Student: The target is UPF0276 protein SAMN02800691_3410 from Pseudomonadota: MSPLSAGLGFKPQHVRDALDASLPGLWFEVHPENYLADGGPAPAMLDALSERHPVSLHGVSLSLAGASPPDAEHLRRLRQLIDRVQPALVSEHLAWSAWGGTYLPDLLPFPRTHDALAHVVDNLARSQDALGRRISIENPSHYLAIDGHAWSETDFLAELVRRTGCGLLLDVNNVHVSAHNLGTSARAYLDAFPLQAVTEVHLAGHGVDASLDGGLLVDSHDAAVAEPVWELYRYVLQRMGPVPTLIERDGNVPAFDELMSECLRANDMLSAQEKAA

The starting minibinder is: MLRFSDIAAVARQTRKLPDGSTLHIIIFLLRNGDPKIARFKDRPSEEILTTDNGDRVRIEIDENGRWRLTFLD

Co-folded model of the target and the binder:
Amino acid sequence: MSPLSAGLGFKPQHVRDALDASLPGLWFEVHPENYLADGGPAPAMLDALSERHPVSLHGVSLSLAGASPPDAEHLRRLRQLIDRVQPALVSEHLAWSAWGGTYLPDLLPFPRTHDALAHVVDNLARSQDALGRRISIENPSHYLAIDGHAWSETDFLAELVRRTGCGLLLDVNNVHVSAHNLGTSARAYLDAFPLQAVTEVHLAGHGVDASLDGGLLVDSHDAAVAEPVWELYRYVLQRMGPVPTLIERDGNVPAFDELMSECLRANDMLSAQEKAA
Amino acid sequence: MLRFSDIAAVARQTRKLPDGSTLHIIIFLLRNGDPKIARFKDRPSEEILTTDNGDRVRIEIDENGRWRLTFLD
């Protein structure tokens, strides 16, 4: 089996193309929340996909930054899915999506206080124990600056790694979006990122939030990967070496061949970096 | 008073109003207590936002549309 190279976010509308694809090192990522039913078309589709390709589970529902522990029933169902499909990678967001029993559809940023760090550490440790494995945590995107953080984001992530043994998922598009929105340096962020803990990279596109004179970028994942994001990806690969890389596309999903062309571009960059190592 | 140490998260929502303007809704989720909400149309008229319950927070939006929130003690 080839080591993981470039992969694609799986779309059910592309299931036939994904099953027929034969690129060495190709893998697919799903949101496990869409596949937790005890039976039916969705779990069967994931089973078929996982028989042909390595799969990654990228969760959106653990709410690791929340004050409450992750939902025990959700963790149980996620564990059963992990045991069944044997994913190559399991990851989650550094955000929260539920508070006090209310589900919020966005992955919300939070103030990085000492208390927030303690809460995320506890929630992450509980999740890894329940799932019986390490999971990787994705850096979030930001739309606004908040003064007063006790931790830089990169130091916060480094503490998560140190305290829980977790991996990190580096979303380069989020780095670009956040640097633009906050007026900070994307390269400085990557220089401080705990690259030794990175298990997976995401590349995605972004949009513009027209509601404030088009000044903010939105982590919409509904466009092709922008050239500045590709340049940041090259920059970070030169520093950490090749790492499994996903092309993420959630909206305005194009034909499979179009996604595959972005996947091949990432594959070429990973291959070139492997030779230089 | 909204203090940084009480904030669990800050959410932003937008709504397009019938007159064509955009309503911005800033939601302060607290570790203890009900959410606090501030609203403004298109661009804030001053550097201080007031929540529905009268708490105050500074907001700055620069020439490039970048936002900064500063909590007042």
């Amino acid at each position: 089996m080839s080591p993981l190279s470039a992969g694609l976010g799986f779309k059910p509308q592309h299931v036939r193309d994904a099953l027929d694809a034969s690129l060495p090192g190709l893998w697919f990522e799903v949101h496990p929340e869409n596949y937790l039913a005890d039976g039916g078309p969705a779990p069967a589709m994931l089973d078929a996909l996982s028989e042909r390709h390595p799969v990654s589970l990228h969760g959106v529902s653990l709410s690791l930054a929340g004050a409450s522990p992750p939902d025990a029933e959700h963790l149980r169902r996620l564990r059963q899915l992990i045991d069944r499909v044997q994913p190559a990678l399991v990851s989650e967001h550094l955000a929260w999506s539920a508070w006090g029993g209310t589900y919020l559809p966005d992955l919300l940023p939070f103030p990085r206080t000492h208390d927030a760090l303690a809460h995320v550490v506890d929630n992450l440790a509980r999740s890894q124990d329940a799932l019986g494995r390490r999971i990787s945590i994705e850096n979030p995107s930001h739309y606004l600056a908040i003064d007063g953080h006790a931790w830089s984001e990169t130091d916060f992530l480094a503490e998560l790694v140190r305290r829980t043994g977790c991996g990190l998922l580096l979303d380069v598009n989020n780095v670009h979006v956040s640097a633009h929105n906050l007026g900070t340096s994307a390269r400085a962020y990557l220089d401080a990122f705990p690259l030794q803990a990175v298990t997976e990279v995401h590349l995605a596109g972004h949009g513009v939030d027209a509601s404030l004179d088009g000044g903010l970028l939105v982590d919409s994942h509904d466009a092709a990967v922008a050239e500045p994001v590709w340049e940041l990806y090259r920059y970070v690969l030169q520093r950490m070496g090749p790492v499994p890389t996903l092309i993420e596309r959630d909206g305005n999903v194009p034909a499979f061949d179009e996604l595959m062309s972005e996947c091949l571009r990432a594959n070429d960059m990973l291959s070139a970096q492997e030779k230089a190592a | 008073m909204l203090r940084f140490s009480d904030i669990a998260a800050v959410a932003r929502q937008t709504r397009k109003l019938p007159d064509g303007s955009t309503l911005h809704i800033i939601i302060f989720l607290l570790r203890n207590g009900d959410p606090k909400i501030a609203r403004f149309k298109d661009r804030p008229s001053e550097e201080i936002l007031t929540t529905d319950n009268g708490d105050r927070v500074r907001i700055e939006i620069d020439e490039n549309g970048r936002w900064r929130l500063t909590f007042l003690d």

Tutor: All structures and effects on binding here are computed, and none has been tested experimentally.

Student: The first step changes the binder's phenylalanine 4 to isoleucine, leucine 30 to methionine and arginine 31 to tyrosine. Phe4 lies against target Pro111, Thr113, Ile146, Gly148 and His149, Leu30 makes a backbone hydrogen bond to target Trp99, and Arg31 only grazes the target. What happens?

Tutor: The modelled interface improves greatly, making this the running best. Ile4 keeps only Pro111 and Gly148, Met30 has no lasting contact, and Tyr31 settles against target Ala67. That ring may help, but no change is isolated.

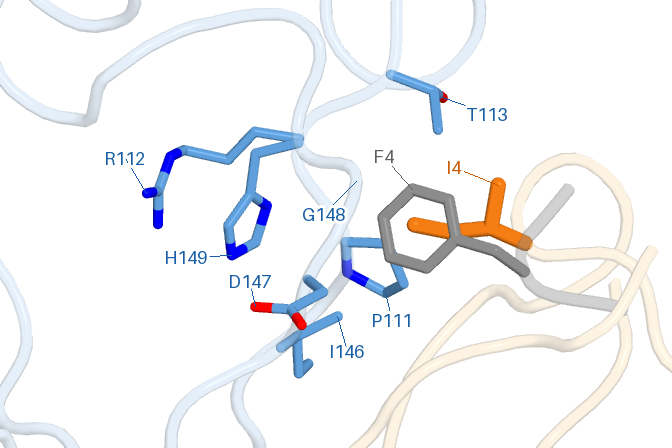
Phenylalanine 4 to isoleucine near Pro111 and Gly148, with the old side chain gray, the new orange and target residues blue. The close-ups each come from a single predicted structure, whose polar contacts are dashed; the text counts only contacts that most of the models share.

Student: Next, alanine 9 to glycine and arginine 66 to lysine? Ala9 touches target Trp96 and Leu108; Arg66 hydrogen-bonds to target His180's backbone and touches Asn181 and Gly183.

Tutor: The pair comes out behind in the prediction. Gly9 makes only glancing contacts, and Lys66 loses Gly183. Glycine may also loosen the strand.

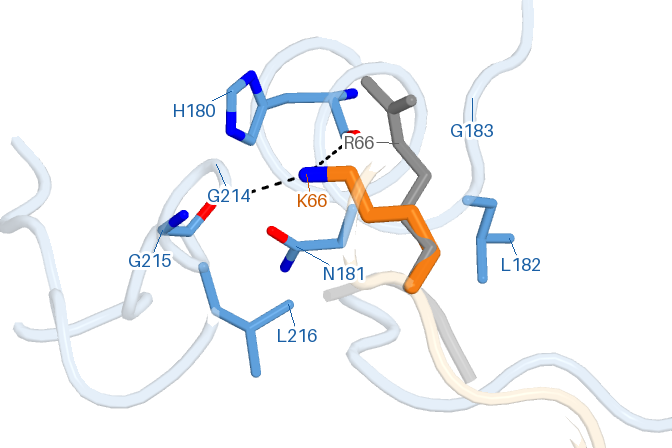
Arginine 66 to lysine, beside target His180, Asn181 and Gly183.

Student: What about arginine 15 to isoleucine and tryptophan 67 to valine? Arg15 has no steady contact; Trp67 touches target Leu144 and Leu212 and pairs backbones with Ala145.

Tutor: This is predicted to stabilize the complex and is carried forward. Val67 loses only Leu212, Ile15 brushes target Ser211, and binder Val10 and Arg12 gain Leu144, though two salt bridges disappear. Both new residues suit strands, which may help.

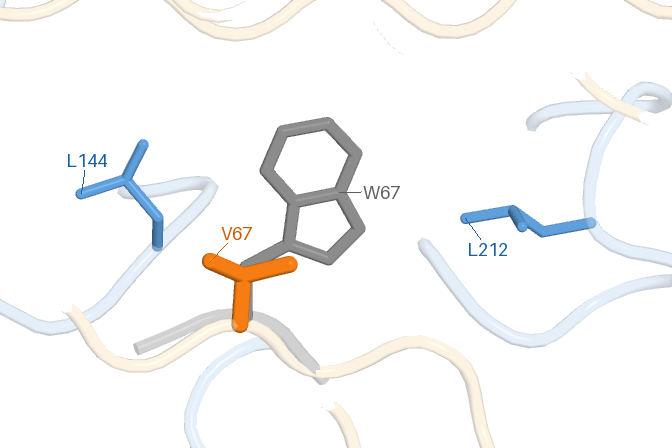
Tryptophan 67 to valine, beside target Leu144 and Leu212.

Student: And isoleucine 4 to proline, alanine 11 to aspartate and leucine 69 to isoleucine? Ile4 rests on target Pro111 and Gly148, Ala11 grazes Leu108, and Leu69 pairs backbones with Ala145 and Asp147.

Tutor: They are computed to be unfavorable. Ile69 keeps the pairing, but Pro4 loses both contacts, and Asp11 sits near target Asp106, probably causing repulsion.

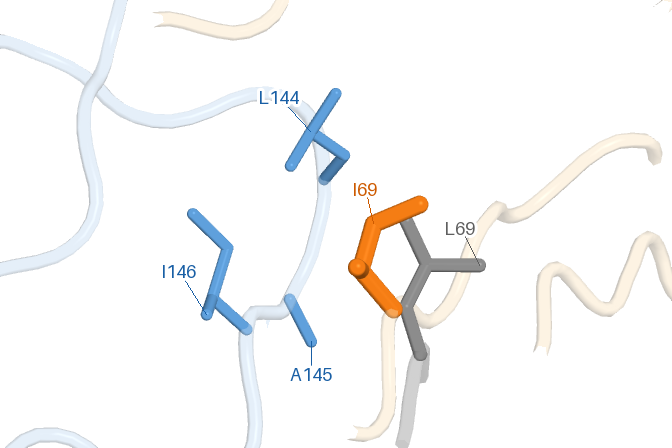
Leucine 69 to isoleucine, beside target Leu144, Ala145 and Ile146.

Student: Threonine 14 to isoleucine, leucine 29 to tyrosine and asparagine 64 to lysine? Thr14 hydrogen-bonds to target Asp209 and Ser211, Leu29 touches Trp99 and Leu108, and Asn64 skims Gly215.

Tutor: The prediction hardly moves, so the running best stays. Tyr29 and Lys64 keep the same neighbors. Ile14 lies against target Ser211 and Leu212, perhaps offsetting the lost hydrogen bonds.

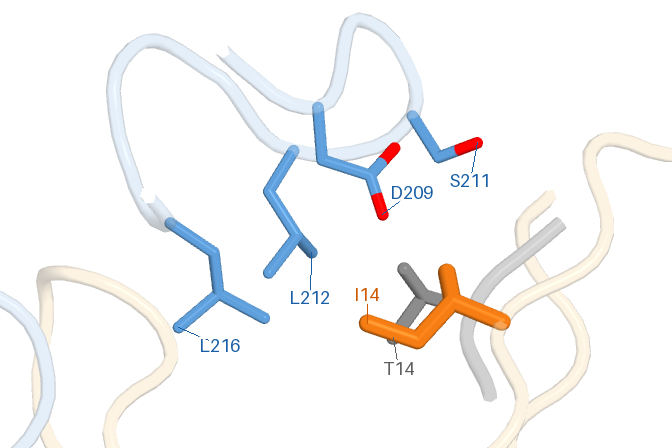
Threonine 14 to isoleucine, beside target Asp209, Ser211 and Leu212.

Student: Suppose asparagine 64 to lysine comes with threonine 22 to asparagine and histidine 24 to tyrosine? Thr22 hydrogen-bonds to target Ser211's backbone, while His24 grazes Leu212.

Tutor: That is predicted to be harmful. Tyr24 and Lys64 make only faint contacts, and binder residues 14, 16 and 22 all loosen their hold on Ser211, a plausible cause.

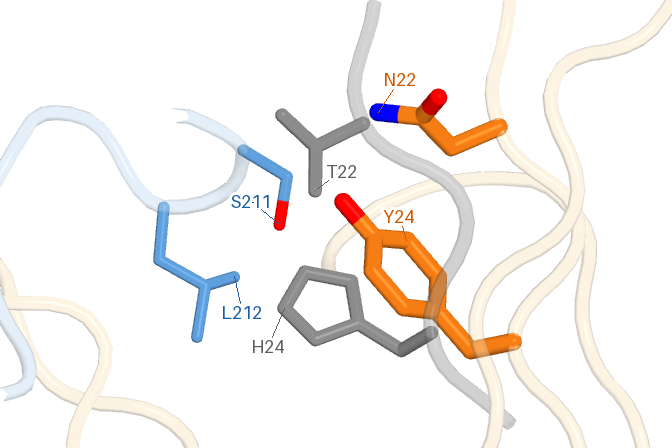
Threonine 22 to asparagine and histidine 24 to tyrosine, near target Ser211 and Leu212.

Student: How about threonine 14 to serine and arginine 66 to aspartate? Thr14 holds target Asp209, Ser211 and Leu212; Arg66 spans His180 through Gly183.

Tutor: The modelled interface deteriorates sharply. Ser14 makes only slight contact, and Asp66 keeps just Asn181. Both may be too small to cover these surfaces.

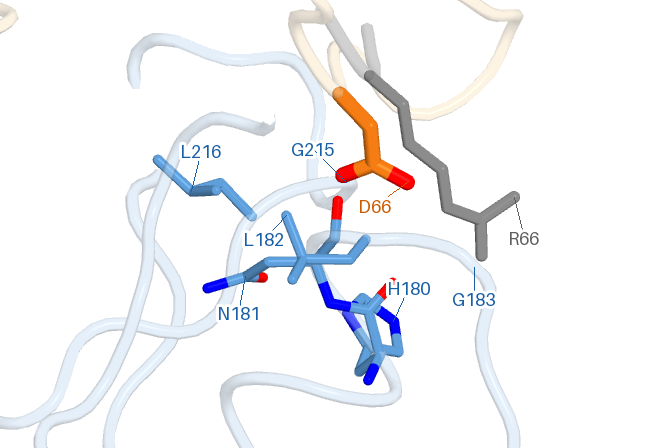
Arginine 66 to aspartate, beside target His180 through Gly183.

Student: Then alanine 9 to glutamate, valine 10 to leucine and glycine 33 to glutamine? Ala9 touches target Trp96 and Leu108, Val10 pairs backbones with Pro109 and touches Leu144 and Ile146, and Gly33 has no stable contact.

Tutor: This falls far behind in the prediction, with no reliable binding arrangement. Extra bulk and charge in a snug, nonpolar site could be responsible.

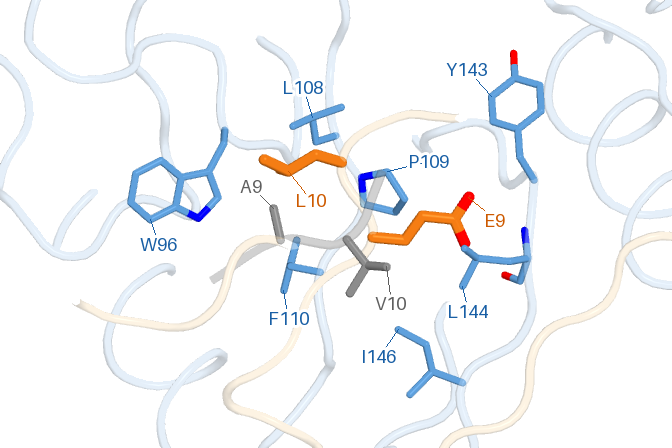
Valine 10 to leucine and alanine 9 to glutamate, overlaid on the earlier pose near target Trp96, Leu108 and Leu144.

Student: What of isoleucine 15 to arginine and leucine 69 to lysine? Ile15 brushes target Ser211; Leu69 pairs with Ala145 and Asp147.

Tutor: They are computed to be very unfavorable, and the binder's placement becomes uncertain. Arg15 was tolerated earlier, so suspicion falls on Lys69's charge near nonpolar target Leu144.

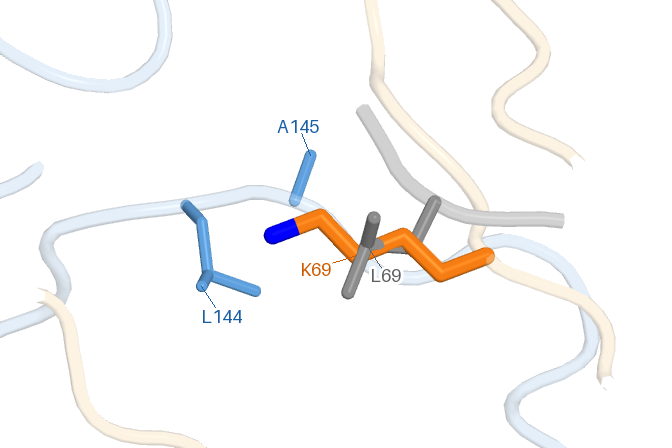
Leucine 69 to lysine, overlaid on the earlier pose near target Leu144 and Ala145.

Student: Isoleucine 15 to serine, glycine 33 to tyrosine and threonine 70 to arginine? Of the old residues, only Thr70 engages firmly, hydrogen-bonding to target Asp147.

Tutor: These are predicted to destabilize the complex severely, leaving no trustworthy contacts to interpret. Losing that bond, or a glycine the fold may need, could matter.

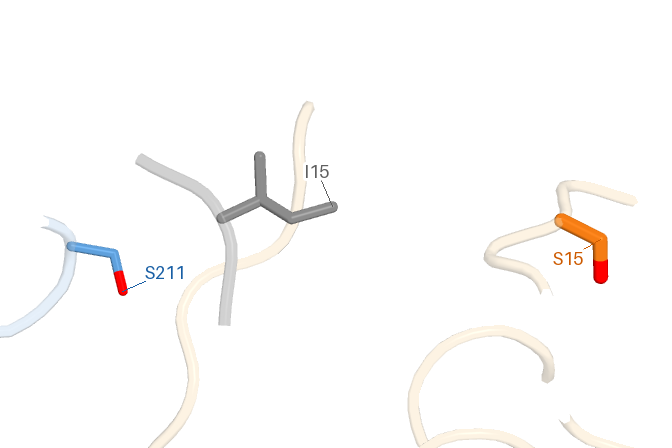
Isoleucine 15 to serine, overlaid on the earlier pose near target Ser211.

Student: Now methionine 1 to serine, leucine 29 to tyrosine and proline 35 to isoleucine? Met1 lacks steady contacts, Leu29 touches target Trp99 and Leu108, and Pro35 rests on Trp99.

Tutor: The trio comes out ahead in the prediction and becomes the running best. Ser1 stays free, Tyr29 keeps both partners, and Ile35 only skims Trp99, so contacts don't explain the gain. Replacing a strand proline might steady the fold.

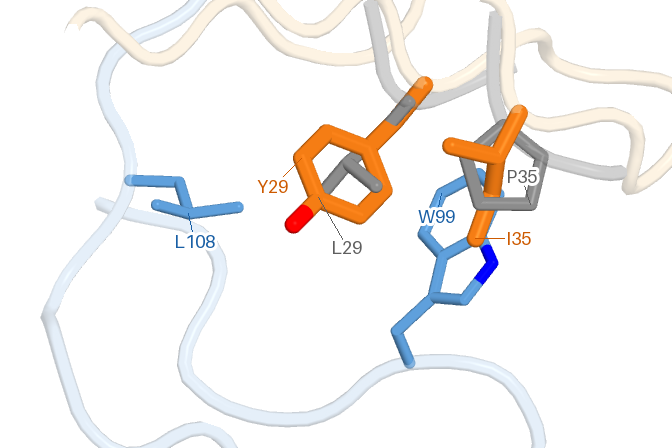
Leucine 29 to tyrosine and proline 35 to isoleucine, near target Trp99 and Leu108.

Student: And alanine 8 to isoleucine, tyrosine 31 to leucine and leucine 69 to methionine? Ala8 makes a backbone hydrogen bond to target Trp96, Tyr31 touches Ala67, Trp96 and His119, and Leu69 lies on Leu144.

Tutor: The step is predicted to be very harmful. Met69 keeps its contacts, but Ile8 loses the bond and Leu31 disengages. This patch probably prefers a small residue at 8 and a ring at 31.

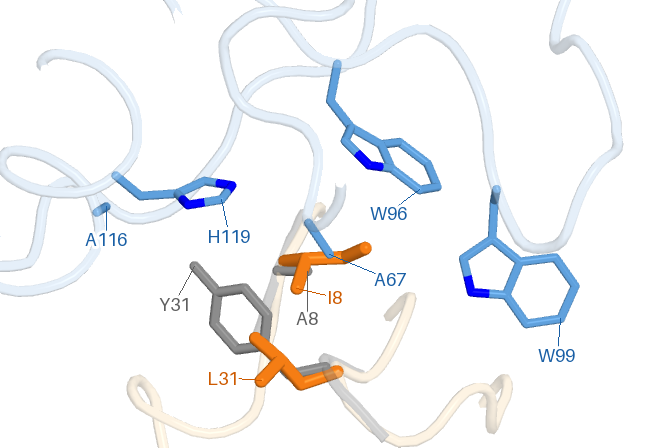
Alanine 8 to isoleucine and tyrosine 31 to leucine, near target Ala67, Trp96 and His119.

Student: What if threonine 14 to isoleucine and asparagine 64 to lysine come alone? Thr14 still bonds to target Asp209 and Ser211, and Asn64 skims Gly215.

Tutor: They are predicted to be harmless, without displacing the running best. Lys64 stays peripheral, while Ile14 touches target Ser211, Leu212 and Leu216, again suggesting that packing can replace those bonds.

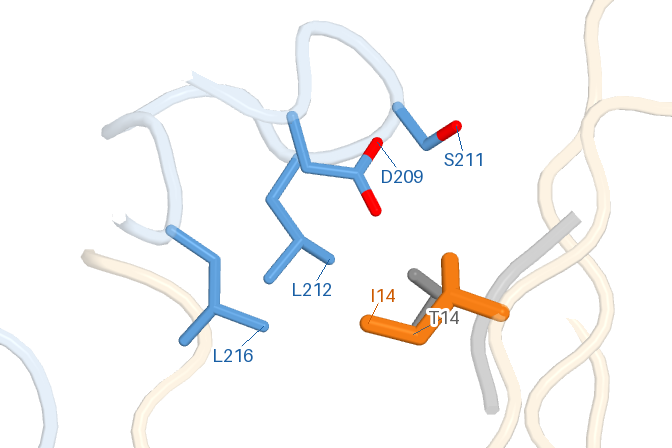
Threonine 14 to isoleucine, beside target Ser211, Leu212 and Leu216.

Student: Alanine 9 to asparagine, lysine 16 to glutamate and leucine 69 to isoleucine? The old residues touch target Trp96 and Leu108, Ser211, and Leu144, respectively.

Tutor: The modelled interface deteriorates. Asn9 adds hydrogen bonds to the backbone of target Leu108 and Pro109, and Ile69 keeps its contacts. However, Glu16 leaves Ser211 and binder Thr22 loses its bond there, which may outweigh the additions.

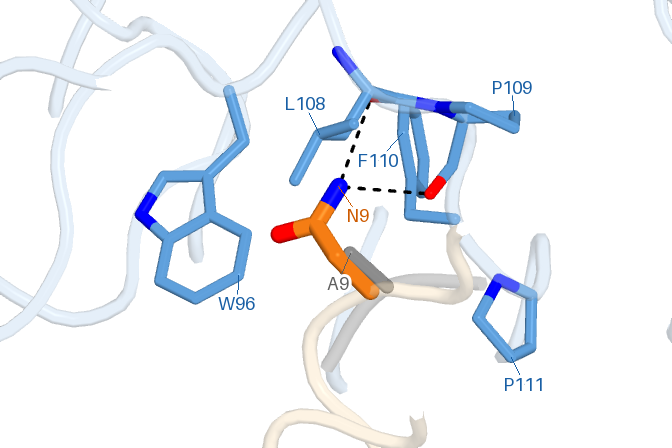
Alanine 9 to asparagine, beside target Trp96, Leu108 and Pro109.

Student: Which design is best overall?

Tutor: The one with Ser1, Ile4, Ile15, Tyr29, Met30, Tyr31, Ile35 and Val67, predicted to be far ahead of the start: SLRISDIAAVARQTIKLPDGSTLHIIIFYMYNGDIKIARFKDRPSEEILTTDNGDRVRIEIDENGRVRLTFLD

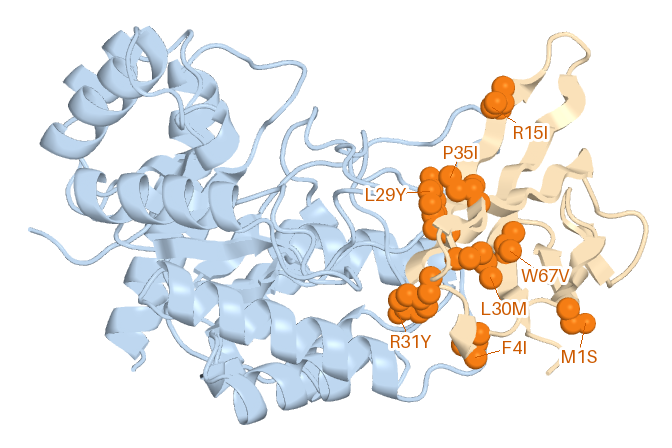
The final complex, target pale blue and binder pale orange, with changed side chains as orange spheres.

Student: What does this target want from a binder?

Tutor: The predictions favor backbone pairing from binder Val10, Val67 and Leu69 to target Pro109, Ala145 and Asp147, with nonpolar side chains covering Leu144. They favor alanines at binder positions 8 and 9 against target Trp96, tyrosine at 31 nearby, and arginine at 66 reaching His180. Binder Arg68 and Thr70 hold target Asp147, while Thr22, Lys16 and threonine or isoleucine at 14 hold the Ser211 loop.

Since changes came in groups, the warnings are inferences: avoid bulk at binder positions 8 to 10, charge at 9 or 69, an acid at 11, and smaller side chains at 14, 31 or 66.